Researcher: The target is a homing endonuclease from unclassified Caudoviricetes, possibly just one domain of it.

Target sequence: MEIWKDIKGYENKYQVSNKGNIRNIKTGKQLKIQFYKSGYCYIDLYCDGINKHYLIHRLVAQAFIPNPNNFPCINHKDGKRSNNNVDNLEWCTQQYNVNYGNCRELQARKTRKQVYGISIQTGDKTRIFNSLKDAAEWCKTRGYPKASQGGITYALYSKNHTIYGYYWYFV

Starting minibinder: SLFGRTPAGRRMARRLRRRVRRLRRNGRLTRANRRRRLRGMKRAIIREMERNDDPEVVPDLLDFARRLVRAALAR

Predicted starting complex, target first:
Amino acid sequence: MEIWKDIKGYENKYQVSNKGNIRNIKTGKQLKIQFYKSGYCYIDLYCDGINKHYLIHRLVAQAFIPNPNNFPCINHKDGKRSNNNVDNLEWCTQQYNVNYGNCRELQARKTRKQVYGISIQTGDKTRIFNSLKDAAEWCKTRGYPKASQGGITYALYSKNHTIYGYYWYFV
Amino acid sequence: SLFGRTPAGRRMARRLRRRVRRLRRNGRLTRANRRRRLRGMKRAIIREMERNDDPEVVPDLLDFARRLVRAALAR
Repeated sequence: MEIWKDIKGYENKYQVSNKGNIRNIKTGKQLKIQFYKSGYCYIDLYCDGINKHYLIHRLVAQAFIPNPNNFPCINHKDGKRSNNNVDNLEWCTQQYNVNYGNCRELQARKTRKQVYGISIQTGDKTRIFNSLKDAAEWCKTRGYPKASQGGITYALYSKNHTIYGYYWYFV
Repeated sequence: SLFGRTPAGRRMARRLRRRVRRLRRNGRLTRANRRRRLRGMKRAIIREMERNDDPEVVPDLLDFARRLVRAALAR
């Protein structure tokens, strides 16, 4: 559901939504969002004869996400700078924001539910498991009685992708 | 401000200072043309920061340019 809030300094003119859209209050029409090549989205807003440049993710976060610690930066959790849904944004330090991209693919894989294995010995592919727990329980029946979902997670994020006799991958 | 935290942002801030001083000295910055001059500076800022993959500092640099122009016209 799309929720609209007034933009600070533009309370009679423009609103921002939790999905990253901007609209004119009087007409209800959405404004055209522009893009940098880097993926960041921006828009120019006019008030009192002054044209100011805004980054969409900052407008969304300022309107919808409390910032009691006064963090200076906003992270895109899925790593897509054009995805300005409020659920994809979080206030953060500059250091966190810079370092986040290094691990974002690994974090996305961590939240996936479905995995499969390829036998190191035979190259045979397992069935698709609907959870890491299911994969680990299956490994217990294959001669690894101490197999755990933590072990499967380790393999999924390691260079070798291996544990319990299999290479492990997300679907 | 965020532009002080990156080399590209600091370089652009220096360029903006020099440009405003030159325009004022040459009589090419007036109250009547300030919007046009700021639009030109905006295009330069966006192009340079995008080239350096540093577009997040663009709003602060634009505010800085606006302050420079205001100060120059007040003197």

Modeller: The structures and outcomes described here are all computed predictions, unverified by measurement.

Researcher: Estimate how binding responds to changing the binder's Phe3 to Leu and Ile46 to Met.

Modeller: It likely improves greatly, and this becomes the template. Ile46, in the second helix, rests only against the target's Tyr36, whereas the longer, flexible methionine also reaches its Tyr42 and His53. Elsewhere, binder Leu2 meets target Pro72, and binder Glu56 gains a hydrogen bond to target Tyr40. Loop position 3 makes no lasting contact either way, so methionine is the plausible cause, though neither change is tested alone.

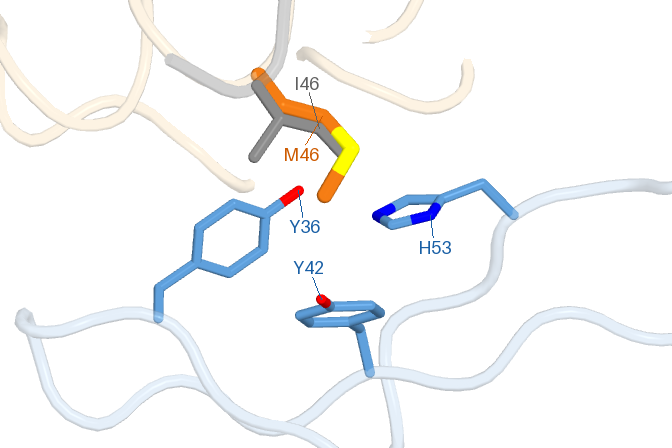
Ile46 to Met beside Tyr36, Tyr42 and His53, with the old side chain gray, the new one orange and target residues blue. Dashes in these pictures mark polar contacts in a single prediction; the text goes by what most predictions agree on, which may be fewer bonds.

Researcher: Do Glu50 to Asp and Leu62 to Val make a stronger binder?

Modeller: No, it is predicted to bind about as well, so the template stands. In the second helix, aspartate keeps glutamate's contacts with target Tyr36 and Lys37 and adds hydrogen bonds to Ser38. In the third, the shorter valine loses target His53, which binder Lys42 now touches. Gains and losses may cancel.

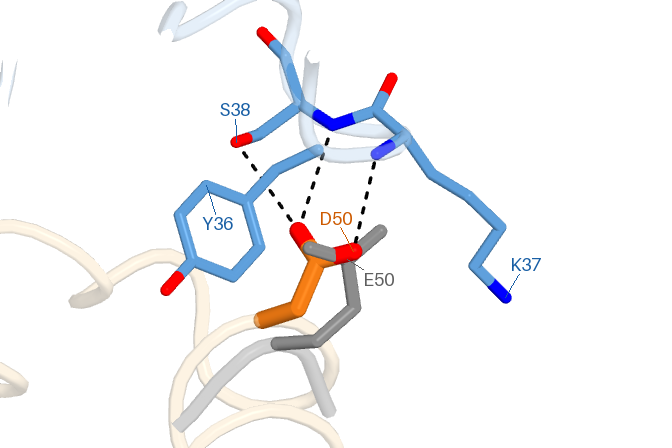
Glu50 to Asp with the target's Tyr36, Lys37 and Ser38.

Researcher: What is the expected outcome of Thr6 to Ile with Lys42 to Ala?

Modeller: Probably much weaker binding, with no reliable placement on the target. Loop residue Thr6 only grazes the target's Gln94, but Lys42, in the second helix, forms a salt bridge with its Asp44. Losing that charge pair is the likelier cause, though the changes aren't separated.

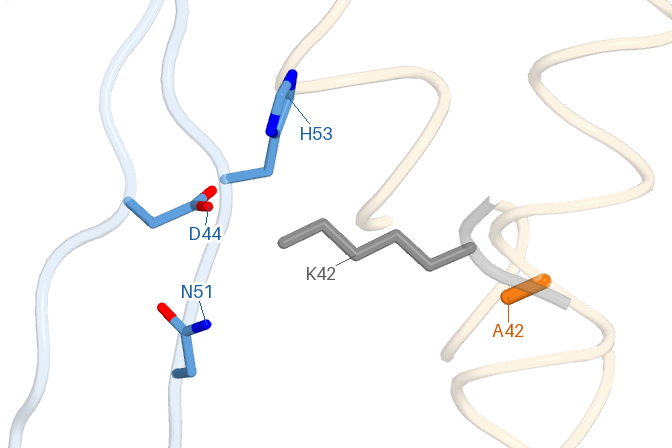
Lys42 to Ala, laid onto the template's pose, near target Asp44, Asn51 and His53.

Researcher: Does Glu50 to Asn enhance affinity over the template?

Modeller: No, predicted affinity falls sharply. Asparagine still touches target Tyr36 and Lys37 and hydrogen-bonds to the Lys37 backbone, and binder Asp53 gains a bond to target Ser38, so the contacts don't explain it. Since the similarly sized aspartate is tolerated in round two, negative charge near Lys37 may matter.

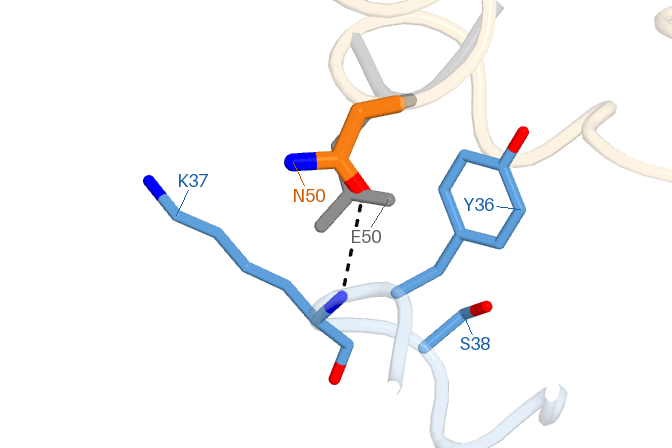
Glu50 to Asn with the target's Tyr36, Lys37 and Ser38.

Researcher: Is the Glu56 to Phe variant a poorer binder than the template?

Modeller: Yes, far poorer in the prediction. Glu56, in the third helix, lies against the target's Tyr40, Leu55 and His57 and hydrogen-bonds to the tyrosine and histidine. Phenylalanine cannot make those bonds and merely brushes Leu55. Binder Leu2 also loses target Pro72.

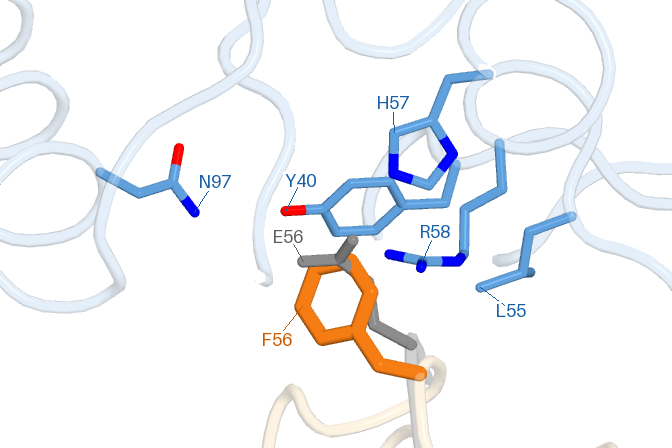
Glu56 to Phe among target residues including Tyr40, Leu55 and His57.

Researcher: Estimate the effect of Leu2 to Ile together with Pro59 to Leu.

Modeller: They likely impair binding severely, leaving the binder's position uncertain. In the template, Leu2 in the opening loop touches target Pro72, and Pro59 in the third helix sits against target His53. Leucine may crowd a spot suited to compact proline, or isoleucine's different branching may fit badly.

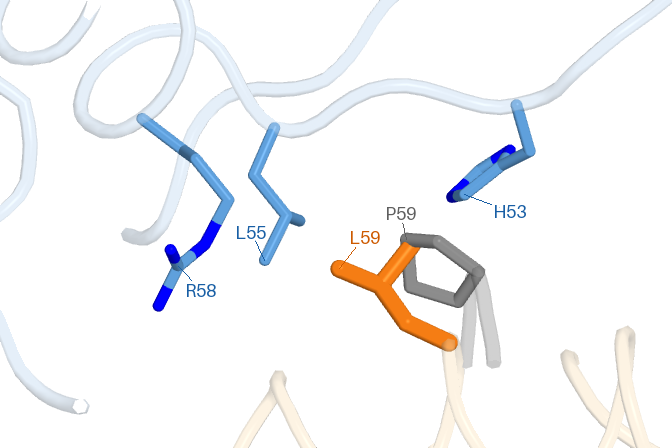
Pro59 to Leu near the target's His53, Leu55 and Arg58.

Researcher: Is the Pro55 to Glu variant a stronger binder?

Modeller: No, its modelled binding is about equal, and the template stays. Like proline, glutamate at this early position in the third helix lies against target Tyr36 and Tyr40, and it adds a hydrogen bond to Ser38. However, binder Arg66 now sits near target Lys52, and their like charges may offset any gain.

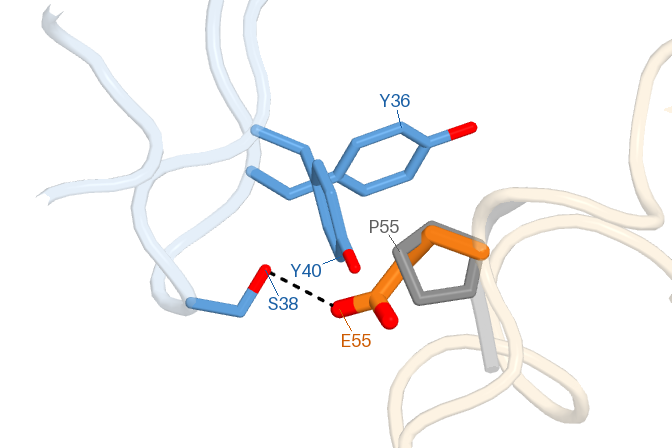
Pro55 to Glu with the target's Tyr36, Ser38 and Tyr40.

Researcher: What should we expect from Pro55 to Tyr with Leu62 to His?

Modeller: Probably greatly diminished binding, with no dependable bound arrangement. A large ring replaces the proline against target Tyr36 and Tyr40, and a polar ring replaces the leucine against target His53. Either could disrupt the fit.

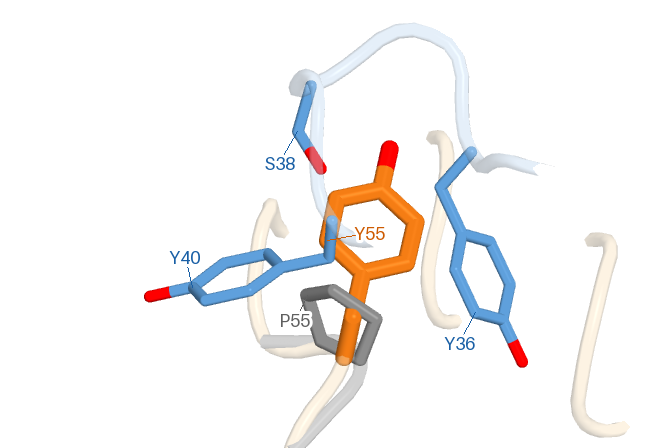
Pro55 to Tyr, laid onto the template's pose, near target Tyr36, Ser38 and Tyr40.

Researcher: Does Leu62 to His alone enhance affinity?

Modeller: No, expected affinity is much lower, and again the binder cannot be placed reliably. Histidine's rigid, polar ring seems a poor substitute for leucine beside target His53. This change suffices to explain the previous round, so tyrosine at binder position 55 remains unjudged.

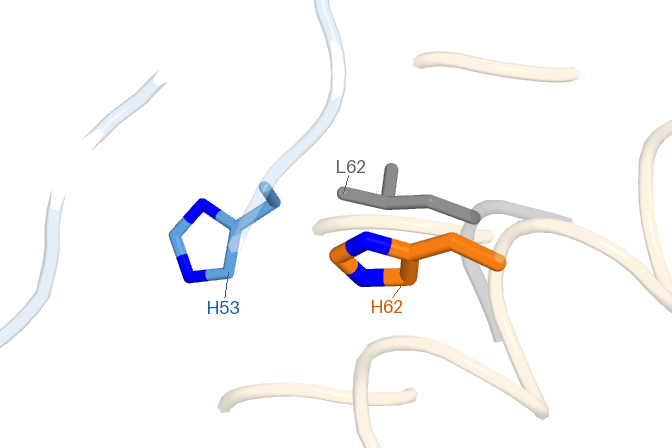
Leu62 to His beside the target's His53.

Researcher: Do Arg35 to Lys and Arg66 to Ile give a poorer binder?

Modeller: No, a computationally equivalent one, so neither is kept. At position 35, in the second helix, both side chains only skim target Gly49. In the third helix, isoleucine trades Arg66's light contact with target Asn51 and Lys52 for a nonpolar one with target Ile50. Binder Arg5 gains target Gln94, while binder Leu62 loses target His53. Both changed positions appear peripheral.

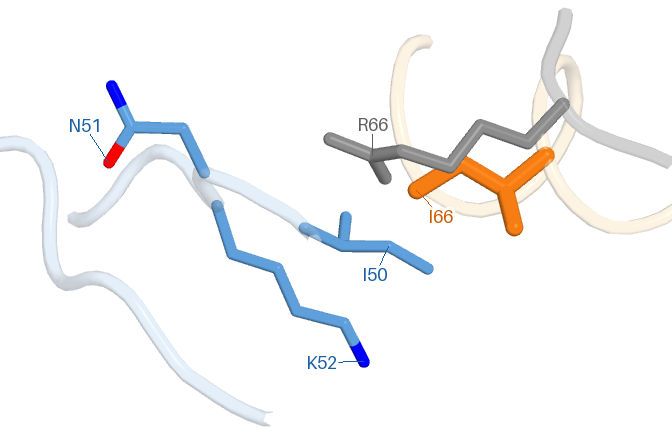
Arg66 to Ile near the target's Ile50, Asn51 and Lys52.

Researcher: Estimate whether Leu2 to Pro improves, impairs or maintains binding.

Modeller: It likely impairs it. Leucine reaches the target's Pro72, while the shorter, backbone-constraining proline makes no lasting contact. Binder Arg5 picks up target Gln94, but binder Glu56 loses its hydrogen bond to target Tyr40. The opening loop may therefore help seat the rest of the interface.

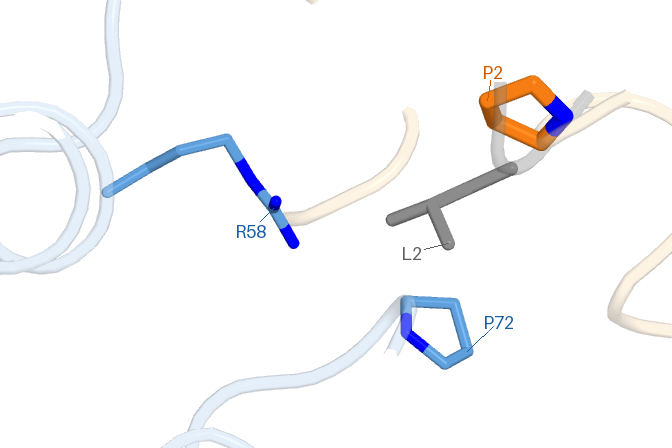
Leu2 to Pro near the target's Arg58 and Pro72.

Researcher: Do Arg5 to Thr and Glu50 to Val strengthen binding?

Modeller: No, binding is predicted to be far weaker, with no clear docking position. Threonine shortens a loop side chain that touches target Pro72, and valine removes the acid beside target Lys37. That fits the asparagine result at position 50, although threonine may contribute.

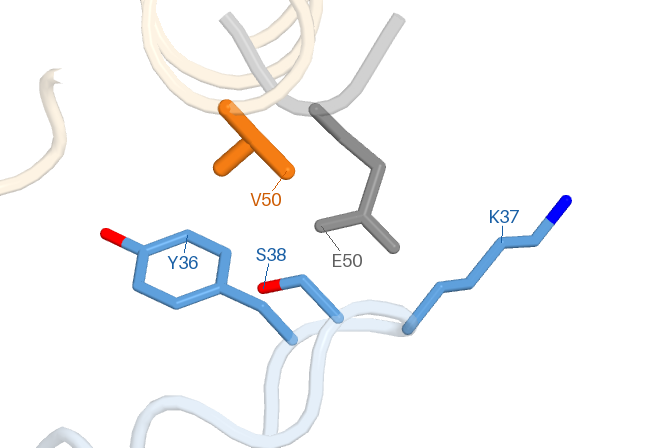
Glu50 to Val with the target's Tyr36, Lys37 and Ser38.

Researcher: What is the expected outcome of Leu62 to Phe?

Modeller: Probably diminished binding. The ring gives up leucine's contact with target His53 and only grazes Asn51. Valine loses that contact too, in a variant that holds level, so the trouble with phenylalanine and histidine may be accommodating a ring.

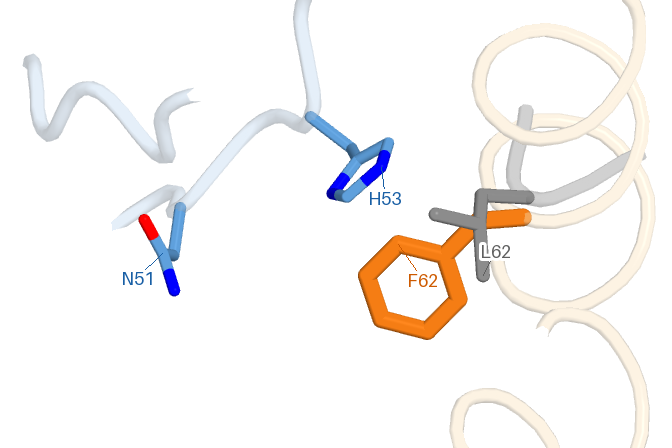
Leu62 to Phe near the target's Asn51 and His53.

Researcher: Does Met46 to Phe with Glu50 to Asp enhance affinity?

Modeller: No, predicted affinity drops steeply, and no trustworthy complex emerges. Aspartate beside target Lys37 is tolerated in round two, albeit with a different partner, so suspicion falls on phenylalanine. Its stiff ring may not fit where methionine bends among the target's Tyr36, Tyr42 and His53.

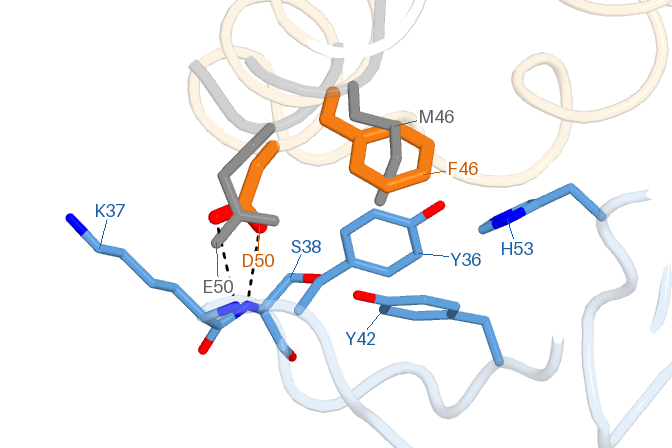
Met46 to Phe and Glu50 to Asp near target Tyr36, Lys37, Ser38, Tyr42 and His53.

Researcher: Is the Met46 to Glu variant a poorer binder?

Modeller: Yes, it is expected to be much poorer, and its placement is unresolved. Glutamate has similar reach but would put a charge among the rings of target Tyr36, Tyr42 and His53. Shedding its water there is probably costly, which suggests this patch prefers a nonpolar side chain.

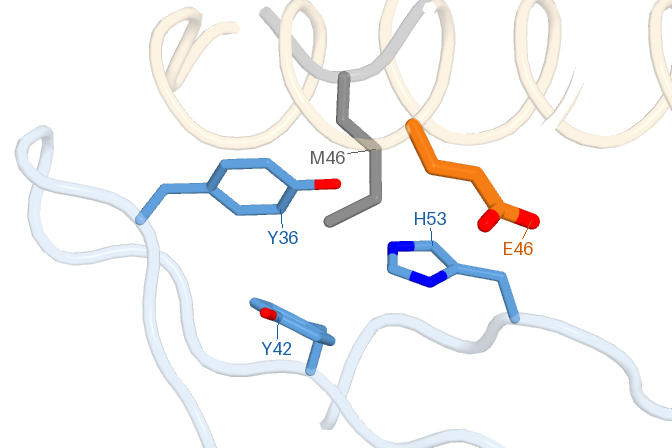
Met46 to Glu, laid onto the template's pose, near target Tyr36, Tyr42 and His53.

Researcher: Estimate the effect of Arg24 to Ala with Asp53 to Gly.

Modeller: They likely maintain binding, and the template is unchanged. Position 24, in the first helix, has no lasting target contact before or after. Glycine removes the salt bridge between loop residue Asp53 and target Arg81, while binder Arg5 gains target Gln94. That bridge seems dispensable, at least in this combination.

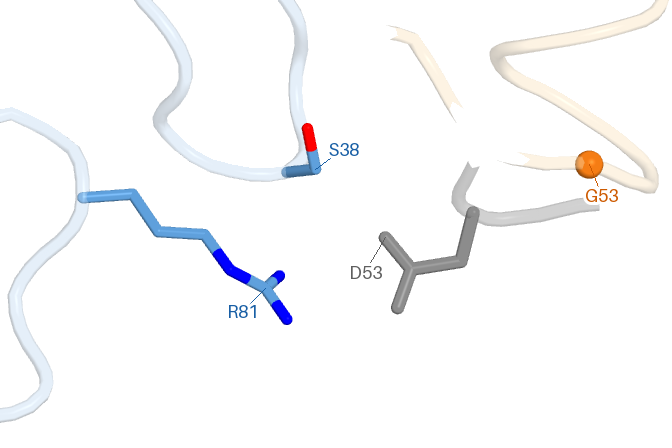
Asp53 to Gly near the target's Ser38 and Arg81.

Researcher: Is the Glu56 to Leu variant a stronger binder?

Modeller: No, it is modelled as weaker. Leucine stays against target Tyr40 and Leu55 but loses His57 and glutamate's hydrogen bonds, and binder Leu2 leaves target Pro72. The drop is smaller than with phenylalanine, suggesting that nonpolar packing helps but cannot replace the polar bonds.

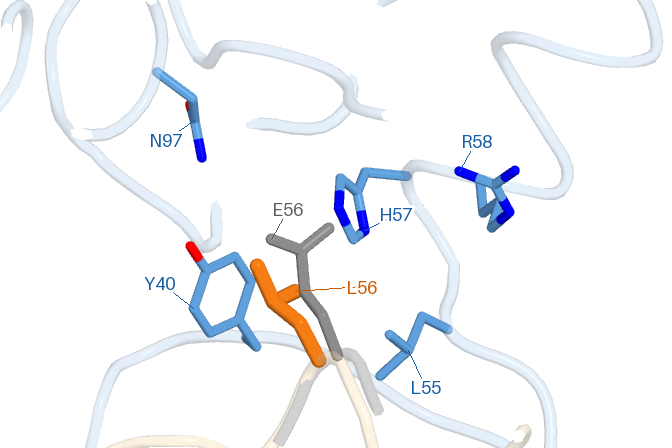
Glu56 to Leu among target residues including Tyr40, Leu55 and His57.

Researcher: What is the expected outcome of Pro55 to Val?

Modeller: Probably improved binding, and this becomes the template. Valine touches the same target residues as proline, Tyr36 and Tyr40, so the contacts don't explain the gain. A small, branched, nonpolar side chain may fit those rings more snugly than proline or glutamate does.

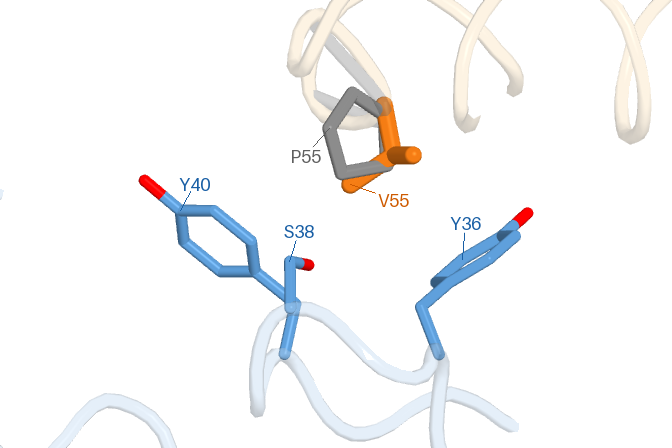
Pro55 to Val with the target's Tyr36, Ser38 and Tyr40.

Researcher: Which design is best overall?

Modeller: That one, carrying Phe3 to Leu, Ile46 to Met and Pro55 to Val. It is predicted to bind far better than the start, with a confidently modelled interface.

Final sequence: SLLGRTPAGRRMARRLRRRVRRLRRNGRLTRANRRRRLRGMKRAIMREMERNDDVEVVPDLLDFARRLVRAALAR

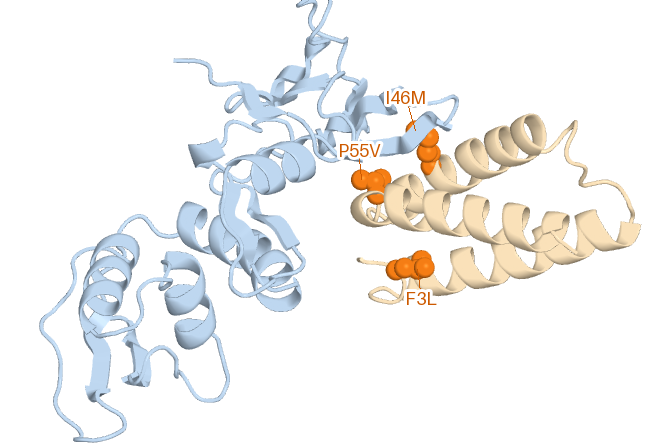
The whole final complex, with the target pale blue, the binder pale orange and side chains that differ from the start as orange spheres.

Researcher: What does this target want from a binder?

Modeller: The predictions favor nonpolar side chains against the aromatic residues on its strands: flexible methionine at binder position 46 for target Tyr36, Tyr42 and His53, valine at 55 for Tyr36 and Tyr40, and a ring-free residue such as leucine at 62 beside His53.

They also favor binder Glu56 hydrogen-bonding to target Tyr40 and His57, an acid at binder position 50 near target Lys37, and binder Leu2 reaching target Pro72. The binder's Lys42, paired with target Asp44, and its Arg5 and Pro59 look worth keeping, though the evidence comes only from paired changes. Binder positions 24, 35, 53 and 66 appear more forgiving.

The predictions argue against a negative charge or, probably, a ring at 46, a neutral residue at 50, nonpolar replacements at 56, rings at 62 and proline at 2.